Q: An arginine on one of the target's helices sits close to two arginines of the binder, like charge facing like charge. The target is killer suppression protein HigA from Burkholderiales, and the binder is an antibody Fv, numbered sequentially along each chain.

Target: MGLEVAFRSKELRSTCESPAKAKRELGEGAAAALRRYLADLEAAETVAELVEMGLDFENCGSKVGLIRFGLSEGRHLYCEVNHQHVPMSGEAVDWSKVSRLKVIHIGGDL

Starting design: VH: EVTLKESGPALVKPTQTLTLTCTFSGFSLTFIADRVGWIRQPPGKALEWLANIFGDDGKDYNPSLKNRLTISKDTSKNQVVLTMTNMDPVDTATYYCARVYARKLDVWGQGTMVTVSS VL: DIQMTQSPSSLSASVGDRVTITCLASEDIGKRLAWYQQKPGKAPKLLIYAASRLQSGVPSRFSGSGSGTDYTLTISSLQPEDFATYYCQQNYSLPLTFGGGTKVEIK

Here is the predicted structure of the unmutated complex.
């Protein structure tokens, strides 16, 4: 049930799984935003369902399947598609087939 | 089947602390996707959101009431507890708990009326 | 805080009428809007989520539309059991906020 979310590092997992750590590292506003995004990711089965829920994300042009969600004050939650091959429909990512994401960064611009 | 039920005092005196318990069934409040929220409605007036608690113990509070509210959970008992300090007659309302899932309040308790008066 | 302004505050209509209720958000809420029905003495009941998605078990005469700041709940053919107060609610940002309500009365 829900998108499968992996983490690039133990530190990123800890920040996402500990509200107290998130608050200390990111501040109250960004930590609250992170909590809501993580809840959305667990509630949706695909990234396309996030769009249907009204959740906006930005495509990061540096890598196909790299997206980010705004937290506050220039900070973002960065996720990449976590399938062996990025599902495609023509030249675009087929978000209806993306059910796995990996958190790769939480913070300022990459 | 998901159900929620509020319990607590029907009458509270001004300045006292209100403690409400939401007992739920049909889901476990252990994953971040599940949240329990508290909402109140003064007689004849609009609904006001108070607080949410997530399965990972994350919490959100209405900023206008943040200094007065505390929300907690006991997952072994399937309960969420809301505490609101320094009650005033303007806090007279029906208090609801509800499940939040996919950003919607999809199942509500029946509500409990709390009157604040001397 | 995002203010939600509903109009009208009340209306009277006959069984079979098409009823339209509007909800204006003070800023773009990205279709993160829900509609609830509340009958006297009862808890609210979710009708519509994500602006236009019909909740399971809700009659198809209810529909929602809109984007940005402007949202609409429509009852295509009003039934006697639709006498209630209707609330919109934004779930875009904290604090979560509700509209003031629209009371629908049957003539």
């Amino acid at each position: 049930m829900g998108l499968e979310v992996a983490f690039r590092s133990k530190e990123l997992r800890s920040t996402c799984e500990s509200p107290a750590k998130a608050k200390r590292e990111l501040g109250e506003g960004a930590a609250a935003a992170l909590r809501r995004y993580l809840a959305d990711l667990e509630a949706a089965e695909t990234v396309a369902e996030l769009v249907e829920m009204g959740l906006d994300f930005e495509n990061c042009g540096s890598k196909v399947g790299l997206i980010r969600f705004g937290l506050s004050e220039g900070r973002h939650l960065y996720c990449e598609v976590n399938h062996q091959h990025v599902p495609m429909s023509g030249e675009a990512v087929d978000w209806s087939k993306v059910s796995r994401l990996k958190v790769i960064h939480i913070g300022g611009d990459l | 089947e998901v159900t929620l039920k509020e319990s607590g005092p029907a009458l509270v005196k001004p300045t006292q602390t209100l403690t409400l318990t939401c007992t739920f069934s049909g889901f476990s409040l252990t994953f971040i996707a599940d949240r329990v929220g508290w909402i109140r409605q003064p007689p004849g007036k609009a609904l006001e959101w108070l607080a949410n608690i997530f399965g990972d113990d994350g919490k959100d509070y209405n900023p206008s009431l943040k200094n007065r509210l505390t929300i907690s959970k006991d997952t072994s008992k399937n309960q969420v507890v809301l505490t609101m300090t320094n009650m005033d007659p303007v806090d007279t309302a029906t208090y609801y708990c509800a499940r939040v899932y996919a950003r919607k309040l999809d199942v509500w308790g029946q509500g409990t009326m709390v009157t604040v008066s001397s | 805080d995002i203010q939600m302004t509903q109009s009208p505050s009340s209306l009277s209509a006959s069984v079979g009428d098409r009823v339209t209720i509007t909800c204006l958000a003070s800023e773009d809420i990205g279709k993160r809007l829900a509609w609830y029905q509340q009958k006297p003495g009862k808890a609210p009941k979710l009708l519509i989520y994500a602006a236009s998605r019909l909740q399971s078990g809700v009659p198809s005469r209810f529909s929602g539309s809109g984007s940005g700041t402007d949202y609409t709940l429509t009852i295509s053919s009003l039934q006697p059991e639709d006498f209630a107060t209707y609330y919109c609610q934004q779930n875009y940002s904290l604090p979560l906020t509700f509209g003031g309500g629209t009371k629908v009365e049957i003539k």

What kind of evidence is there on edits to it?

A: Every structure and every change in binding here is a prediction, with no measurement behind it. Each trial is compared with the baseline, the best design so far.

Q: Heavy Tyr101, in CDR-H3, rests against target Ala43. Is predicted binding preserved, improved or reduced following heavy Y101L?

A: Reduced. The leucine variant has no reliable pose, so it is only an inference that this spot prefers an aromatic ring. Tyrosine stays.

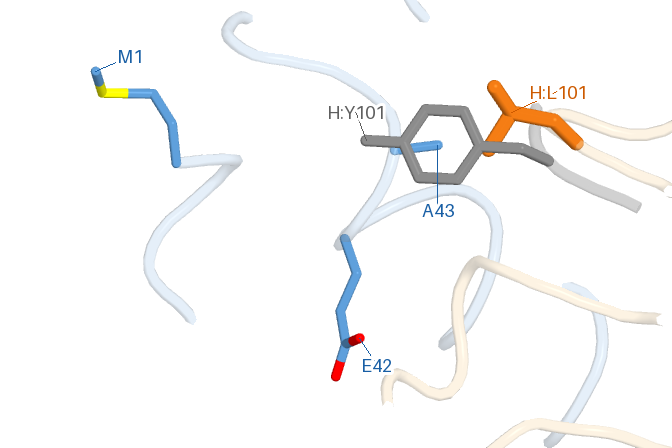
Heavy Y101L near target Glu42 and Ala43, with the old side chain gray, the new one orange and target residues blue. Here and below, any dashes link polar atoms that lie close in one sampled model; the text counts only contacts that most of the models share.

Q: Light Arg32, in CDR-L1, lies against target Gly54 and Leu55 and hydrogen-bonds to the Gly54 backbone. Gain, loss or no change from light R32L?

A: A large predicted gain, and the edit enters the baseline. Leucine gives up the hydrogen bond but still touches both residues. This nonpolar stretch of loop probably suits a hydrophobic side chain better than a charge that must shed water.

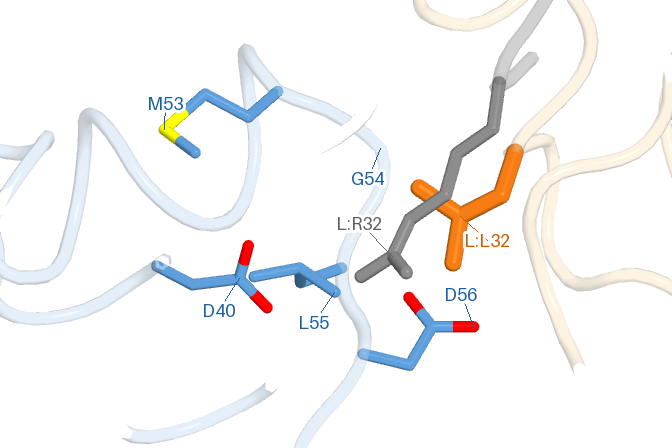
Light R32L beside target Met53, Gly54 and Leu55.

Q: Heavy Arg103, in CDR-H3, forms a salt bridge with target Asp40 and touches the like-charged target Arg36. Light Arg53, in CDR-L2, contacts target Glu52 and hydrogen-bonds to its backbone. What would you anticipate from heavy R103S with light R53Y?

A: A steep decline in predicted binding, so neither is kept. No dependable pose emerges. Losing the salt bridge is a plausible cause, but this trial cannot separate the edits.

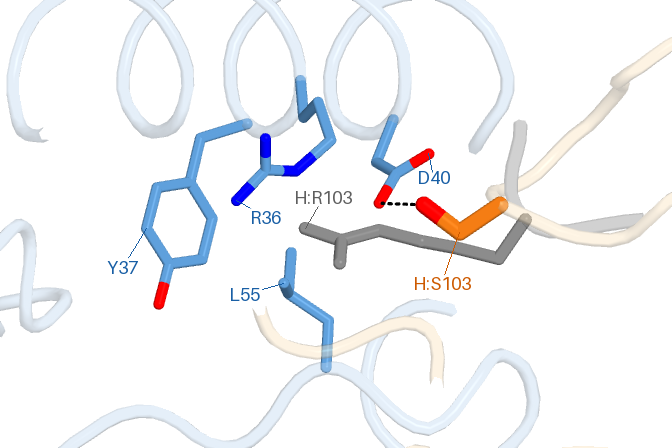
Heavy R103S with target Arg36, Tyr37, Asp40 and Leu55.

Q: Heavy Arg35, in CDR-H1, also sits near the positive charge of target Arg36. Characterise the effect of heavy R35Y.

A: Strongly favourable: modelled binding improves, making this the baseline. The tyrosine settles against target Ala39, as does heavy Phe54. Heavy Asp56 reaches target Pro19 and heavy Tyr101 hydrogen-bonds to the target Ala43 backbone, while heavy Ile32 loses touch with target Arg35. Less repulsion and better packing probably both contribute.

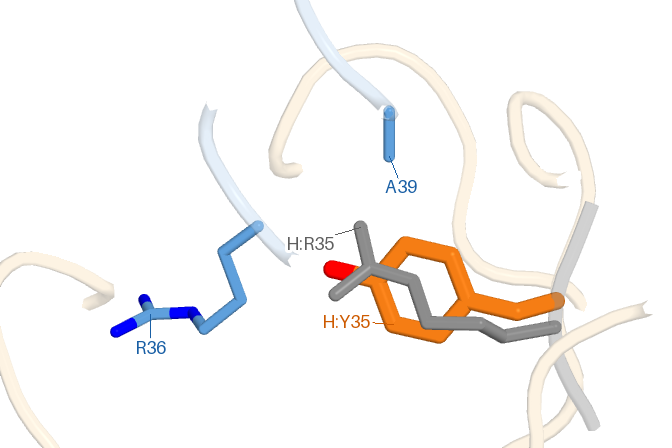
Heavy R35Y beside target Arg36 and Ala39.

Q: Heavy Phe31, in the same loop, leans on target Glu42. Does heavy F31K preserve, improve or reduce binding?

A: Predicted binding is preserved, and the baseline stands. Lysine also touches Glu42, without a salt bridge, and heavy Phe54 loses its contact with target Ala39. The ring at heavy position 31 seems dispensable.

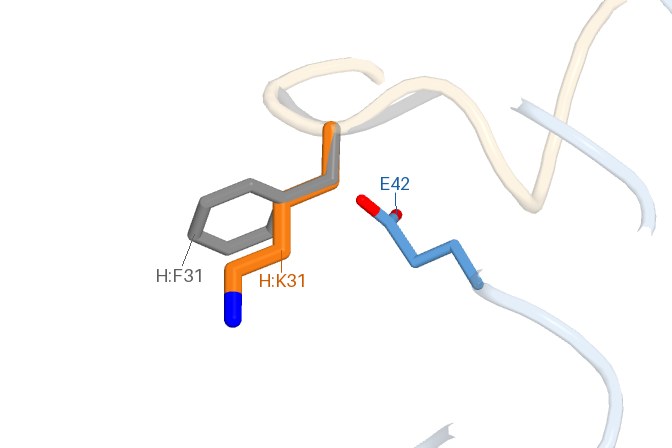
Heavy F31K next to target Glu42.

Q: Heavy Asp60, in CDR-H2, only grazes target Ala32 and Arg36. Gain, loss or no change from heavy D60Y?

A: No real change is predicted, so the baseline holds. Tyrosine reaches target Lys23, Ala32 and Arg35, and the heavy Lys59 backbone hydrogen-bonds to that Lys23. However, heavy Lys66 loses its salt bridge to target Glu28, which may offset the new contacts.

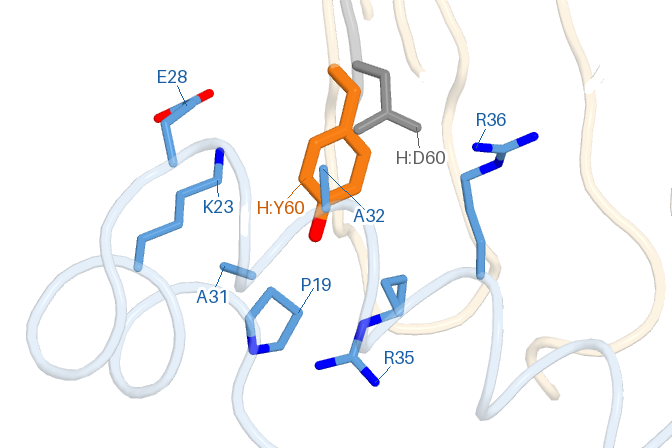
Heavy D60Y among target Lys23, Glu28, Ala32, Arg35 and Arg36.

Q: Heavy Tyr101 now both touches target Ala43 and hydrogen-bonds to its backbone. What would you anticipate from heavy Y101V?

A: A decline in computed binding, so tyrosine remains. Valine scarcely reaches Ala43. Like leucine, it lacks tyrosine's length, ring and hydroxyl, which may explain both results.

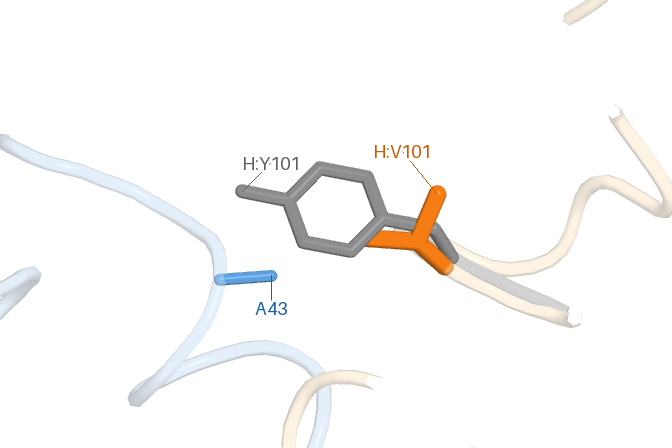
Heavy Y101V next to target Ala43.

Q: Light Tyr49, in the framework, just brushes target Glu52. How would you characterise light Y49F?

A: Neutral: expected binding is essentially unaltered, and the edit is left out. Phenylalanine makes the same faint contact, suggesting the hydroxyl adds little.

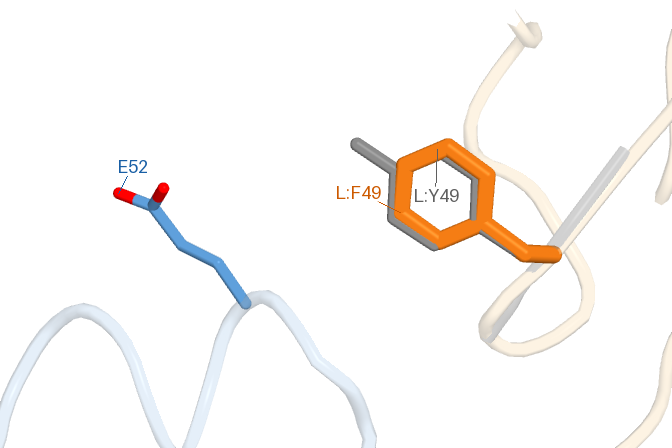
Light Y49F near target Glu52.

Q: Heavy Gly58, in CDR-H2, hardly meets target Pro19, while light Arg53 still holds target Glu52 and its backbone. Is binding preserved, improved or reduced following heavy G58R with light R53E?

A: Greatly reduced in the prediction, and both are dropped. Without a trustworthy pose, the reasons are guesses. Arginine may crowd the space beside the target, glutamate may repel Glu52, or both.

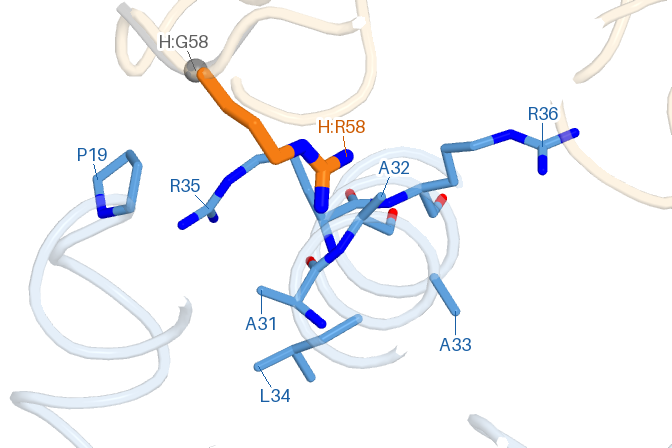
Heavy G58R, with the variant laid onto the baseline's pose, near target Pro19, Ala31, Ala32 and Arg35.

Q: Heavy Arg103 still pairs with target Asp40 and lies against target Arg36. Gain, loss or no change from heavy R103Y alone?

A: A large predicted loss, so arginine stays. The variant cannot be placed with confidence. The salt bridge likely outweighs any repulsion from Arg36, which also fits the earlier trial containing serine here.

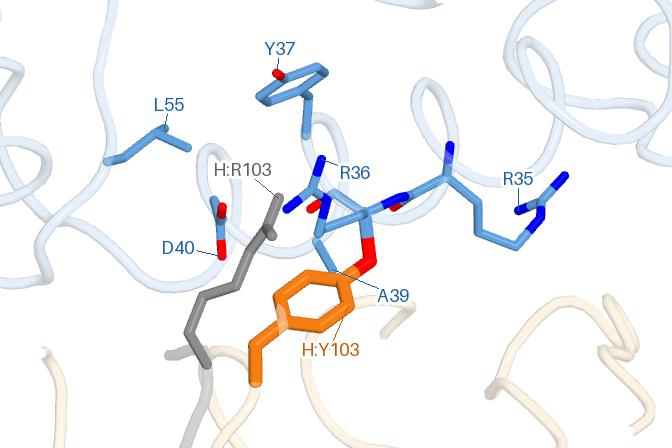
Heavy R103Y with target Arg36, Ala39, Asp40 and Leu55.

Q: Light Tyr92, in CDR-L3, hydrogen-bonds through its backbone to target Arg36, and heavy Asp60 skims target Ala32 and Arg36. What would you anticipate from heavy D60Y with light Y92K?

A: An improvement in predicted binding, and both join the baseline. Light Lys92 keeps the backbone bond. Heavy Tyr60 again meets target Lys23, Ala32 and Arg35, the heavy Lys59 backbone bonds to that Lys23, and heavy Arg103 gains contact with target Leu55. Since D60Y alone is neutral, the lysine or the pairing seems responsible, though the contacts do not show how.

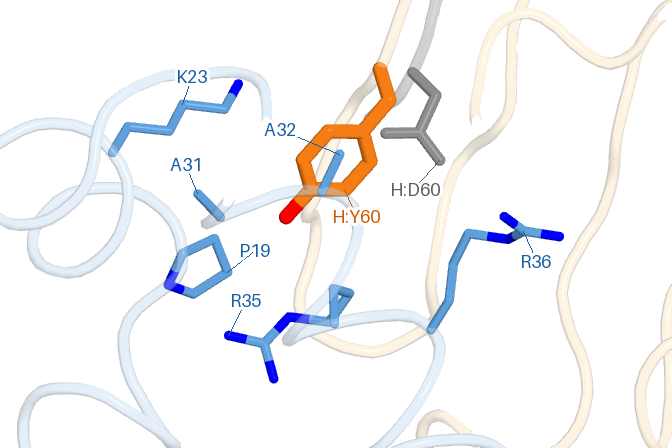
Heavy D60Y among target Pro19, Lys23, Ala32 and Arg35.

Q: Light Asn91, also in CDR-L3, hydrogen-bonds to target Arg36 through both backbone and side chain. Characterise the effect of light N91H.

A: Unfavourable: modelled binding suffers, and asparagine is retained. Histidine loses both bonds and only grazes Arg36. Heavy Phe54 also parts from target Ala39, and heavy Arg103 from target Leu55. The bulkier ring probably cannot reproduce the amide's geometry.

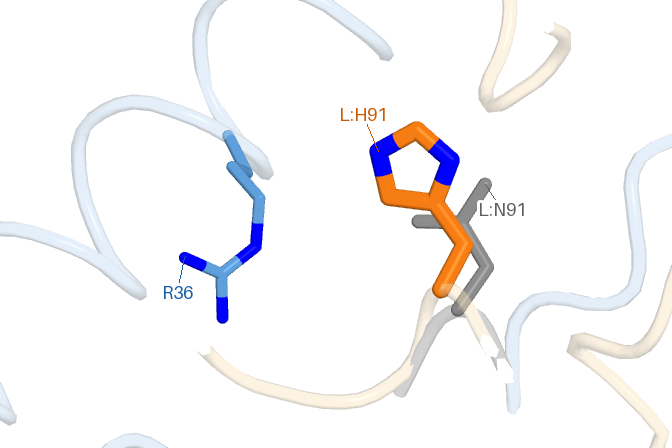
Light N91H beside target Arg36.

Q: Light Tyr49 remains at the fringe of target Glu52. Is binding preserved, improved or reduced following light Y49R?

A: Preserved, by the prediction, so the baseline is unchanged. Arginine finds no lasting contact despite the nearby acid, although light Lys31 now touches target Gly54. An opposite charge in the vicinity is apparently not enough.

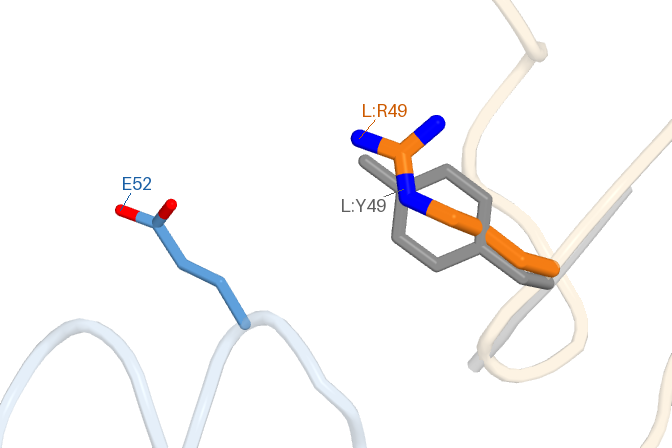
Light Y49R near target Glu52.

Q: Gain, loss or no change from light Y49A, which removes the ring that brushes target Glu52?

A: Essentially no change is expected, and tyrosine stays. Alanine makes no stable contact. With phenylalanine, arginine and alanine all tolerated, this position appears to contribute little.

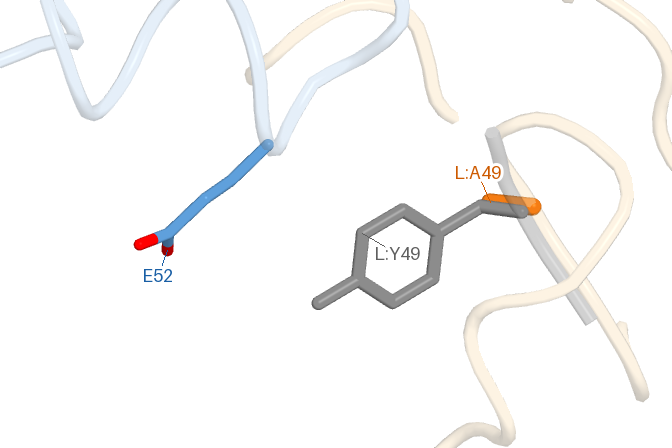
Light Y49A near target Glu52.

Q: Heavy Ala33, in CDR-H1, sits against target Glu42 and Ala43, with its backbone hydrogen-bonded to Glu42. What would you anticipate from heavy A33S?

A: Essentially no change in predicted binding, so the edit is not adopted. Serine keeps those contacts, though heavy Phe54 slips off target Ala39. Either small side chain seems to fit, and the hydrogen bond needs only the backbone.

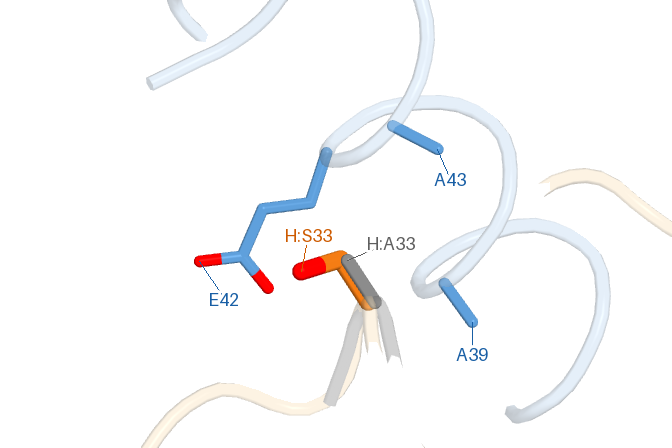
Heavy A33S with target Ala39, Glu42 and Ala43.

Q: Which design ranks best overall?

A: The one carrying heavy R35Y and D60Y with light R32L and Y92K. It is predicted to bind far better than the start, and its interface is modelled with confidence.

Best design: VH: EVTLKESGPALVKPTQTLTLTCTFSGFSLTFIADYVGWIRQPPGKALEWLANIFGDDGKYYNPSLKNRLTISKDTSKNQVVLTMTNMDPVDTATYYCARVYARKLDVWGQGTMVTVSS VL: DIQMTQSPSSLSASVGDRVTITCLASEDIGKLLAWYQQKPGKAPKLLIYAASRLQSGVPSRFSGSGSGTDYTLTISSLQPEDFATYYCQQNKSLPLTFGGGTKVEIK

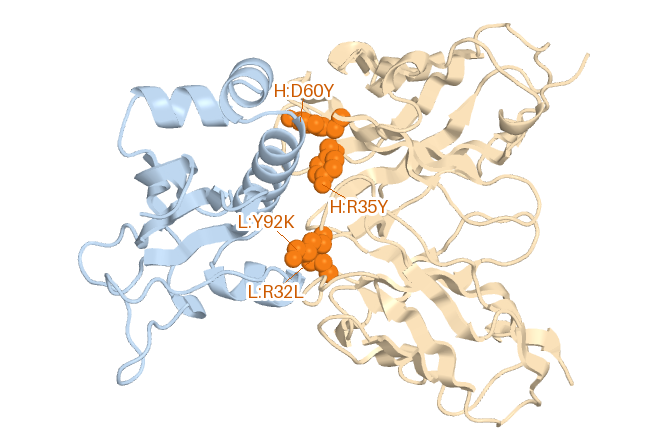
The whole final complex, with the target pale blue, the binder pale orange and the side chains that differ from the start as orange spheres.

Q: What does this target want from a binder?

A: The predictions favour uncharged packing at two places: leucine at light 32 against target Gly54 and Leu55, and tyrosine at heavy 35 against target Ala39. They also favour arginine at heavy 103 for target Asp40, tyrosine at heavy 101 for target Ala43, and asparagine at light 91 for target Arg36.

Heavy Tyr60 and light Lys92 are supported as a pair. Light Arg53 seems prudent to keep, though no trial changes it alone. Heavy 31, heavy 33 and light 49 tolerate the edits tried.

The predictions argue against arginine at light 32 or heavy 35, shorter aliphatic side chains at heavy 101, histidine at light 91, and giving up the salt bridge to target Asp40. Near target Arg36, a binder arginine appears worthwhile when it has an acidic partner.